# A minibinder against a Niastella CdiA nuclease domain

The surface this binder covers belongs to a tRNA nuclease CdiA C-terminal domain-containing protein from Niastella. It combines exposed strands, a proline-containing loop and a helix bearing both nonpolar and acidic side chains. The 66-residue binder meets it with two helices and an extended tail.

Target: MDYNVKIIPSKTGDYVRVYLTLSGGHIDLHPLHGKDELEENMEACVILADHGFTIEMLPLLHAEEVELRKKFLADVFCNKNPDVRINGQLIGDIKTPDKDLPISKPTISRLILSAAKQKADIAILNLCGRDYSFQEIKRGIVGALQPDRNRSILLVWVITKSGNLFTISREMIFTDSIYERLIHL

Starting binder: SKKELKKARKEFLEELLDLFREVYIARKKGDKKKAEKVRKEAEKLVLKTARKYGGDPIFRLFVQKN

Modelled complex:
């Protein structure tokens, strides 16, 4: 089988375009992205790009890297390292729970807290291929988005067991509609 | 197995990222010759890996079929 491989730099030349869909969703990877979470983050980003999103996988930079942070993380707090920028505008942090741990209310709560510690706008929960109950997901999200909790988090994005994407806004937790949206997980 | 697949993905992506980091560093130093050499090494890695694991989306990053 014949393959053609061409590595395409981003417009600025600092990122590498690693994935591009026909609908225009794509992934730009910064060479300084964290290695420890790279595989898990790439799995989630492929799913997001397949849903049409443009993803920058952000560099992991020490707080003292002031010039690099001004260049690549100007919209991020100076001591934070969230995982991605979505559509050039929103900061996301990707959470892929350990395969050995059950998907429970406390697990969901801890994942959203972890994203909030990075001051992300979006907590992106990758639950693809996992078993869970929507009640546990609902309870974890509703608890994490109570007033005065995790205040940076505007949205929780759930990549479902089947690889679909569900979005929950903070305001939805006060409506009956959150139940209806979560039963389709 | 899924464990073996995850390990293979991590090894591929980490090696690929190391090569991208070498390209990045070479470009910052103005060493175009080294940047090109390492970029070609990265393309060879992707091609080799795609031939070995061709069904998984992570191993098909950059790959176009003729």
């Amino acid at each position: 089988m014949d393959y053609n491989v061409k590595i395409i730099p981003s417009k600025t030349g600092d990122y590498v375009r690693v994935y591009l869909t026909l609908s225009g969703g794509h992934i730009d990877l910064h060479p300084l992205h964290g290695k420890d979470e790279l595989e898990e983050n790439m799995e989630a980003c492929v799913i997001l790009a397949d849903h049409g999103f443009t993803i920058e996988m952000l560099p992991l930079l020490h707080a003292e890297e002031v010039e690099l942070r001004k260049k690549f993380l100007a919209d991020v707090f100076c001591n934070k390292n969230p995982d991605v920028r979505i559509n050039g505008q929103l900061i996301g942090d990707i959470k892929t729970p350990d395969k050995d741990l059950p998907i429970s209310k406390p697990t969901i709560s801890r994942l959203i807290l972890s994203a909030a510690k990075q001051k992300a706008d979006i907590a992106i929960l990758n639950l693809c291929g996992r078993d869970y109950s929507f009640q546990e997901i609902k309870r974890g999200i509703v608890g994490a988005l109570q007033p005065d909790r995790n205040r940076s988090i505007l949205l929780v994005w759930v990549i479902t067991k089947s690889g679909n994407l569900f979005t929950i806004s903070r305001e939805m937790i006060f409506t009956d509609s959150i139940y209806e949206r979560l039963i389709h997980l | 197995s899924k464990k073996e697949l995850k390990k293979a993905r991590k090894e591929f992506l980490e090696e690929l990222l190391d090569l991208f980091r070498e390209v990045y560093i070479a470009r910052k130093k103005g060493d175009k010759k080294k940047a090109e050499k390492v970029r070609k090494e990265a393309e060879k890695l992707v091609l080799k890996t795609a031939r070995k694991y061709g069904g998984d989306p992570i191993f098909r990053l950059f790959v176009q079929k003729n």

All structures and effects described here come from computation, and none from experiment. Each mutant is built on the running best and compared with it.

## 1. L17->A and Q64->E

Binder L17, in the first helix, nestles among target L29, P31, K35 and L38, while Q64 in the tail pairs its backbone with target N4. If both substitutions are applied, predicted binding drops sharply. No reliable pose emerges. Alanine probably leaves a hydrophobic pocket unfilled, though the new charge may also contribute.

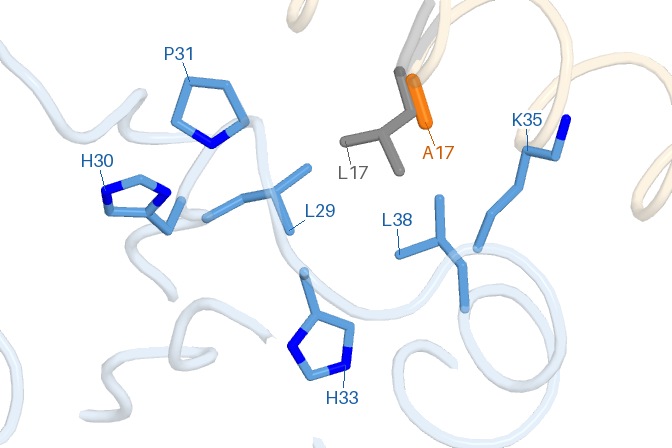
L17->A beside target L29, P31, K35 and L38, with the old side chain gray, the new one orange and target residues blue. Here and below, any dashes link polar atoms that lie close in one sampled model; the text goes by what most predictions agree on, which may be fewer bonds.

## 2. L13->Y and E43->I

Binder L13 rests against target L38, E39 and M42. Binder E43, in the second helix, touches target V5 and I7 and hydrogen-bonds to the I7 backbone. For this mutant, predicted affinity declines steeply, and the binder cannot be placed with confidence. Tyrosine may crowd the target helix, and isoleucine has no side-chain hydrogen bond to offer.

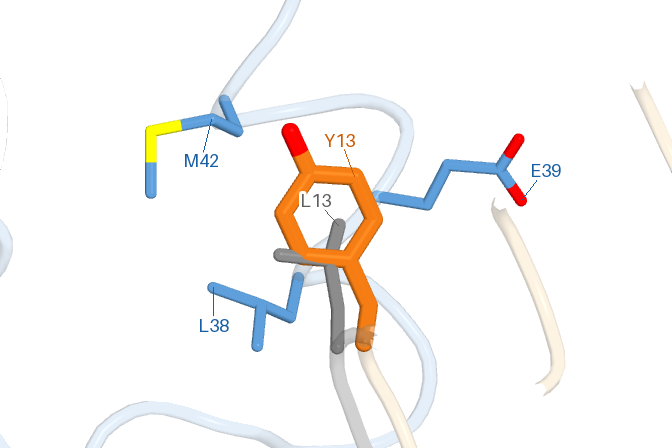
L13->Y beside target L38, E39 and M42.

## 3. F20->V and L47->W

Binder F20 spans target I7, V16, L29 and P31, and binder L47 lies against target Y3 and V5. With both substitutions, modelled binding comes out far weaker. Valine reaches only P31 and tryptophan only V5. Valine may be too small, or tryptophan too bulky; the pairing leaves this open.

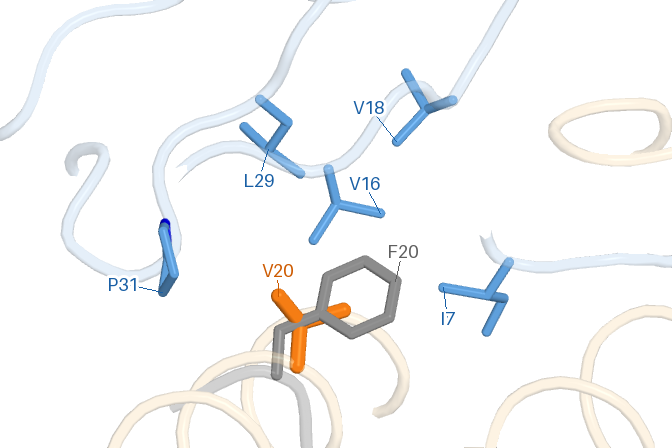
F20->V among target I7, V16, V18, L29 and P31.

## 4. R51->M

Binder R51, in the second helix, grazes target Y3. The R51->M mutant's predicted affinity stays about level. Methionine finds no lasting partner, suggesting that this position is peripheral. The starting design remains the running best.

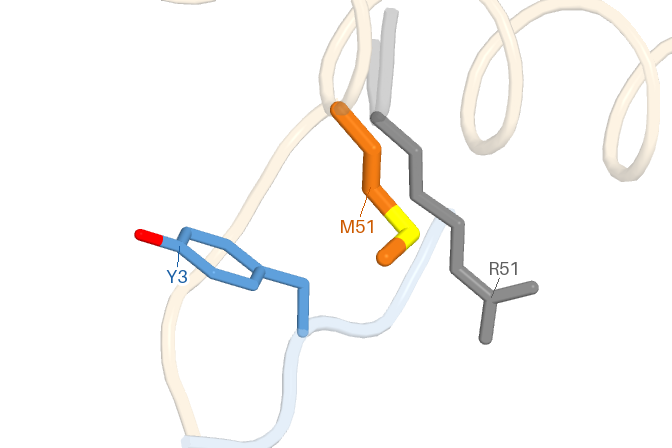
R51->M near target Y3.

## 5. R21->M and N66->Q

Binder R21 hydrogen-bonds to the backbone of target P31 and H33 and leans on P31, L32 and K35. The terminal N66 hydrogen-bonds to target D2 and N4. If both are replaced, binding is expected to fall substantially. Methionine still touches P31 and L32, and glutamine N4, but the hydrogen bonds vanish. Contacts with target M1, H30 and K35 also lapse elsewhere, so the cost may reflect a general loosening.

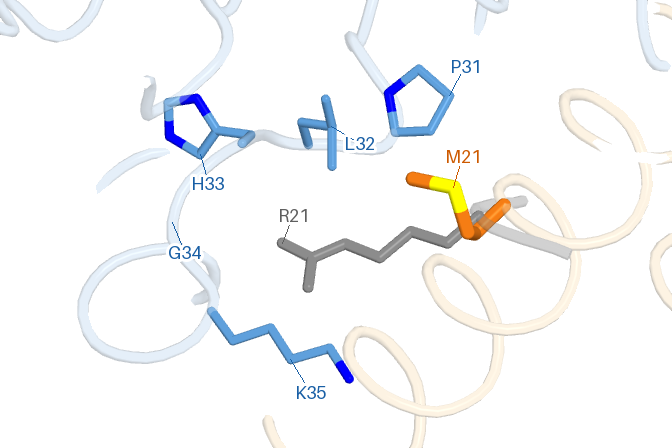
R21->M at the target loop from P31 to K35.

## 6. E14->L and N66->D

Binder E14 lies against target K35, and N66 holds target D2 and N4. For this mutant, predicted affinity improves, and it becomes the running best. Leucine stays against K35, where it may suit the hydrocarbon stem of the lysine. Aspartate makes no persistent contact, so the terminal hydrogen bonds appear dispensable. Neither substitution can be credited alone.

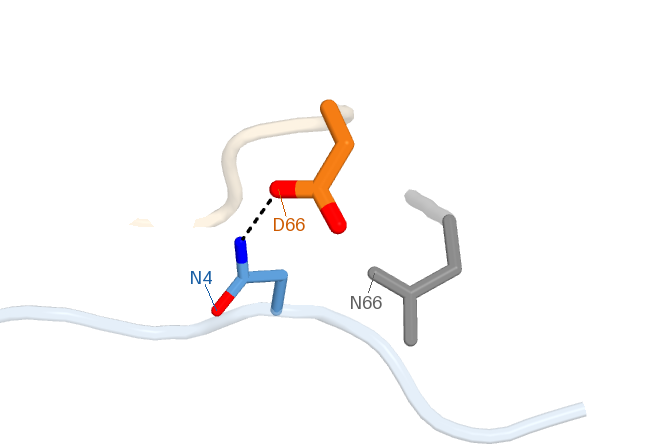
N66->D near target N4, with the old binder laid onto the new pose.

## 7. K10->Y and F62->L

Binder K10 touches target E39. F62, in the tail, contacts target I7, V16, R17 and V18 and pairs its backbone with V18. With both substitutions, computed binding comes out much weaker than for the running best. Tyrosine only brushes E39, and leucine only skims target K6 and R17, losing the backbone pairing. Binder R9 also loses its salt bridge to E39. Two regions seem to loosen together, and which substitution is responsible is unclear.

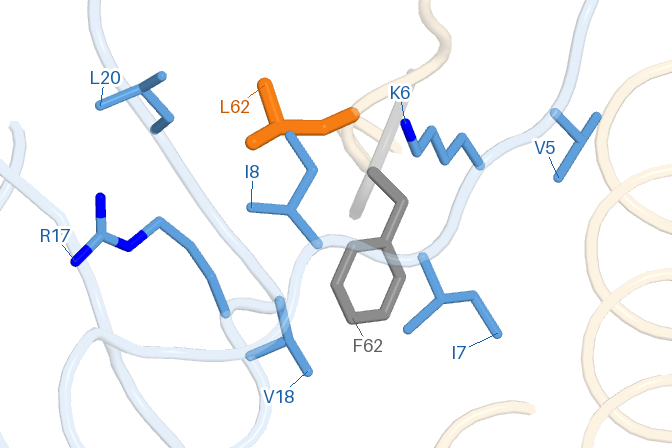
F62->L near target K6, I7, R17, V18 and L20.

## 8. F20->I

In the running best, binder F20 touches target I7, V16, V18, L29 and P31. The F20->I mutant's predicted affinity is roughly unchanged, and it is not retained. Isoleucine reaches only P31, while binder R39 and P57 pick up target I7 and V46. The aromatic ring seems less necessary than its broad reach suggests.

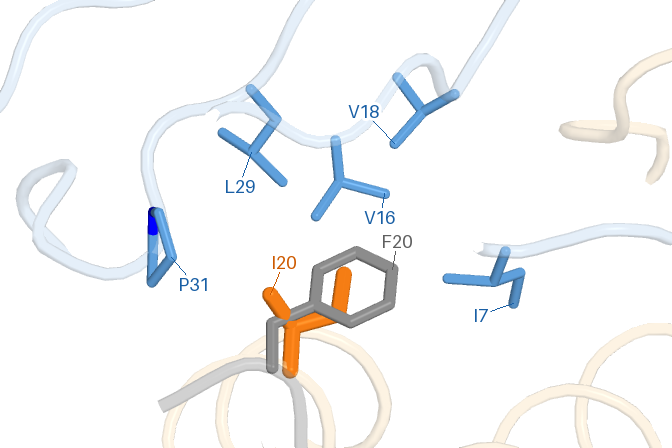
F20->I among target I7, V16, V18, L29 and P31.

## 9. F20->L and R51->E

Binder F20 occupies the same nonpolar patch, and R51 now has no stable partner. If both substitutions are applied, predicted binding goes up, and both are carried forward. Leucine touches target I7, as does binder R39, while glutamate stays clear of the target. The contacts do not explain the gain. Leucine may fit the helix well, or glutamate may offset the binder's abundant positive charge.

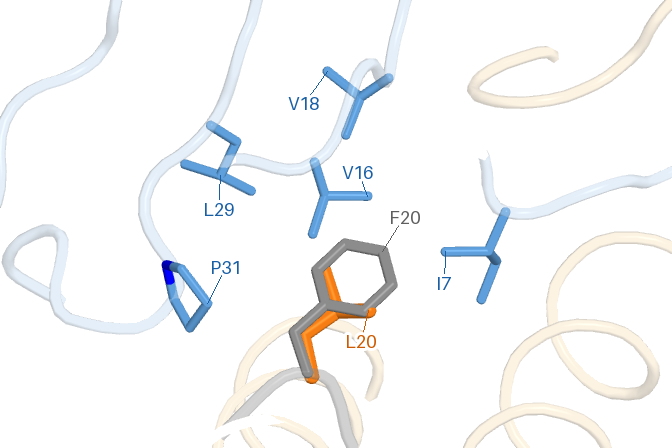
F20->L among target I7, V16, V18, L29 and P31.

## 10. K65->Y

Binder K65, near the end of the tail, has no regular contact in the running best. For the K65->Y mutant, modelled affinity improves, making it the new running best. Tyrosine settles against target V16 and the pose shifts. Binder L20 moves from target I7 to V16, I58 gains target E43, and F62 gains target Y19. The tail's Q64 pairs with the backbone of target R17. The ring probably helps by covering nonpolar surface and seating the tail along this strand.

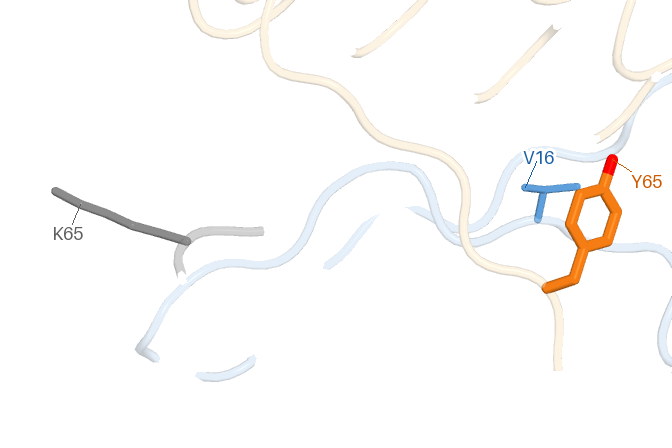
K65->Y beside target V16, with the old binder laid onto the new pose.

## 11. D18->V

Binder D18 forms a salt bridge with target K35. With D18->V, predicted binding comes out about equal to the running best, which is kept. Valine makes no sustained contact, although binder L17 now touches K35. The salt bridge may be worth little, as is common where water competes for the charges.

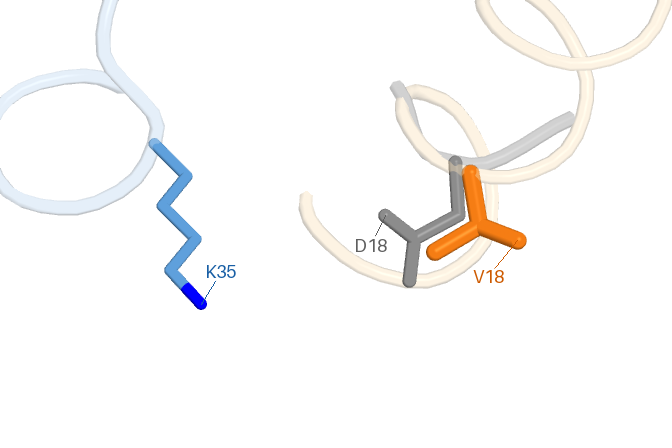
D18->V near target K35.

## 12. F62->L

Binder F62 now lies along target R17, V18, Y19 and L20, its backbone bonded to V18. The F62->L mutant's computed affinity stays level, and phenylalanine is retained. Leucine keeps R17, V18 and the backbone pairing, which may matter more than the ring. This contrasts with mutant 7, but that had a different pose and also carried K10->Y.

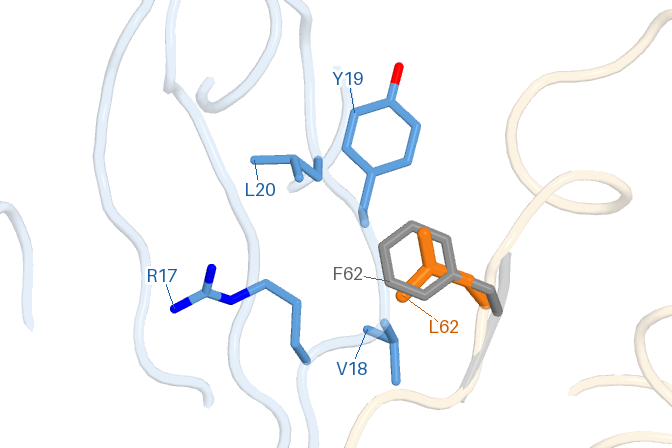
F62->L along target R17, V18, Y19 and L20.

## 13. L20->I

Binder L20 touches target V16. If L20->I is applied, binding is predicted to stay flat, so leucine remains. Isoleucine touches V16 and P31, while binder Y24 loses target H30 and binder R27 loses its hydrogen bond to target G13. These small gains and losses may cancel.

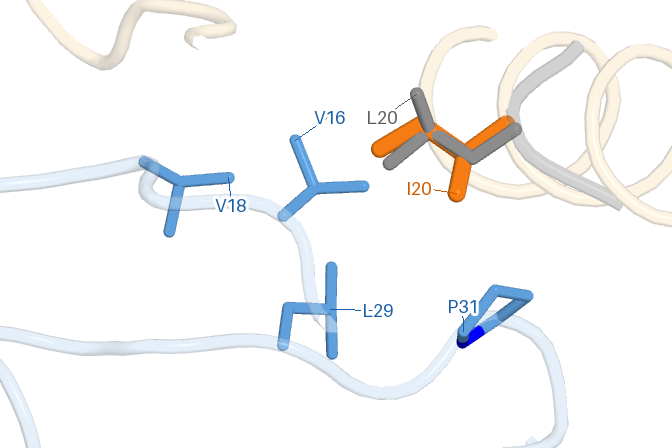
L20->I among target V16, V18, L29 and P31.

## 14. R21->K

Binder R21 hydrogen-bonds to the backbone of target P31 and H33 and touches L32, but sits near the like charge of K35. For the R21->K mutant, predicted affinity holds steady, and arginine is kept. Lysine touches only L32, and binder L20 gains P31. Relief of repulsion may offset the missing hydrogen bonds, whose loss alone therefore seems insufficient to explain mutant 5.

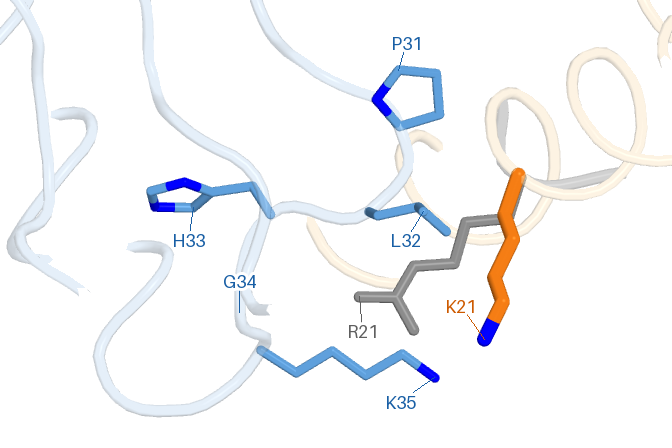
R21->K at the target loop from P31 to K35.

## 15. D18->E and F62->Q

Binder D18 pairs with target K35, and F62 covers the target strand from R17 to L20. With both substitutions, modelled binding comes out about the same, and neither is adopted. Glutamate preserves the salt bridge, and glutamine still touches V18 and bonds to its backbone. Tolerance of a polar residue again suggests that position 62 works largely through its main chain.

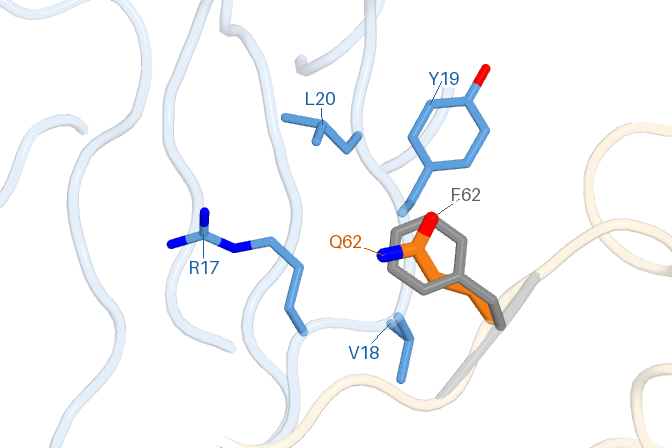
F62->Q along target R17, V18, Y19 and L20.

## 16. K2->R and D18->E

Binder K2, at the start of the first helix, just reaches target G129, and D18 pairs with target K35. This mutant's predicted affinity stays level with the running best, which stands. Arginine forms a salt bridge with target E43 and a hydrogen bond to the C128 backbone, and glutamate keeps K35. Binder K6 trades target E40 for E43. Extra polar contacts at the rim apparently bring little net benefit.

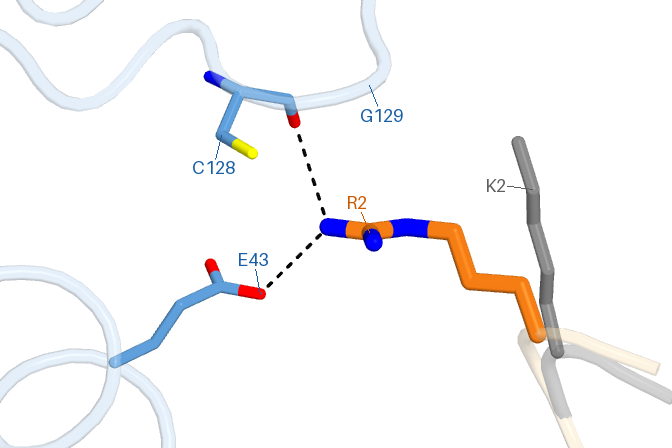
K2->R near target E43, C128 and G129.

## 17. K6->Y

Binder K6 forms salt bridges with target E39 and E40. If K6->Y is applied, binding is expected to stay about the same, and lysine remains. Tyrosine only grazes target E39 and E43. Binder R9 may already supply enough complementary charge for this acidic patch.

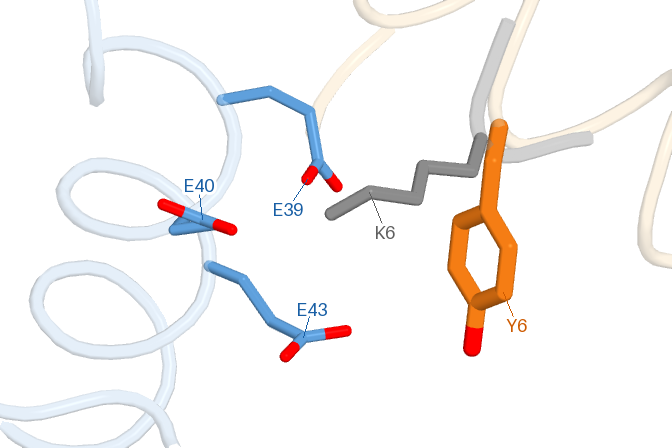
K6->Y near target E39, E40 and E43.

## What the target wants from a binder

The best design is mutant 10, carrying E14->L, F20->L, R51->E, K65->Y and N66->D. It has a confidently modelled interface and is predicted to bind far better than the start.

Final binder: SKKELKKARKEFLLELLDLLREVYIARKKGDKKKAEKVRKEAEKLVLKTAEKYGGDPIFRLFVQYD

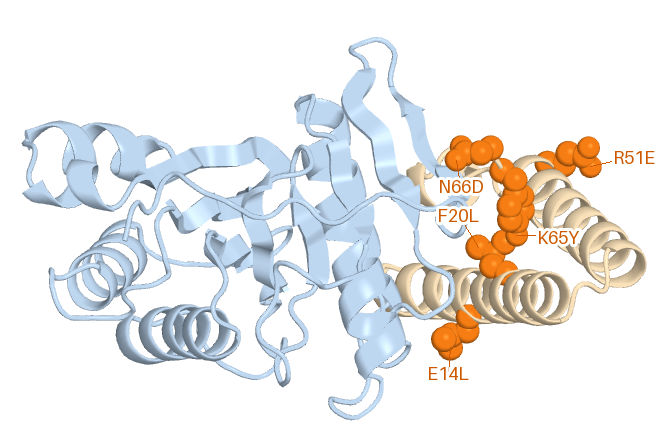
The final complex, with the target pale blue, the binder pale orange and side chains that differ from the start as orange spheres.

The predictions favor a nonpolar face on the first helix, with leucines at binder positions 13 and 17 against target L29, P31, L38 and M42, and leucine at 14 beside target K35. Position 20 accepts leucine or isoleucine, and position 21 arginine or lysine. Binder Y24 covers the target loop, and I58 and L61 meet target M42, though these three were never varied.

The predictions also favor a tail whose backbone pairs with target R17 and V18 through positions 64 and 62, with tyrosine at 65 against target V16. That tyrosine is the only gain traced to a single substitution. Once it is present, position 62 tolerates smaller or polar side chains, and the salt bridges from positions 6 and 18 appear individually optional.

The changes to avoid are chiefly a bulky residue at 13, very small ones at 17 or 20, and anything that breaks the tail's pairing with target V18. Tyrosine at 10, methionine at 21, isoleucine at 43 and tryptophan at 47 are also suspect. Each warning comes from a double mutant, so the individual costs remain uncertain.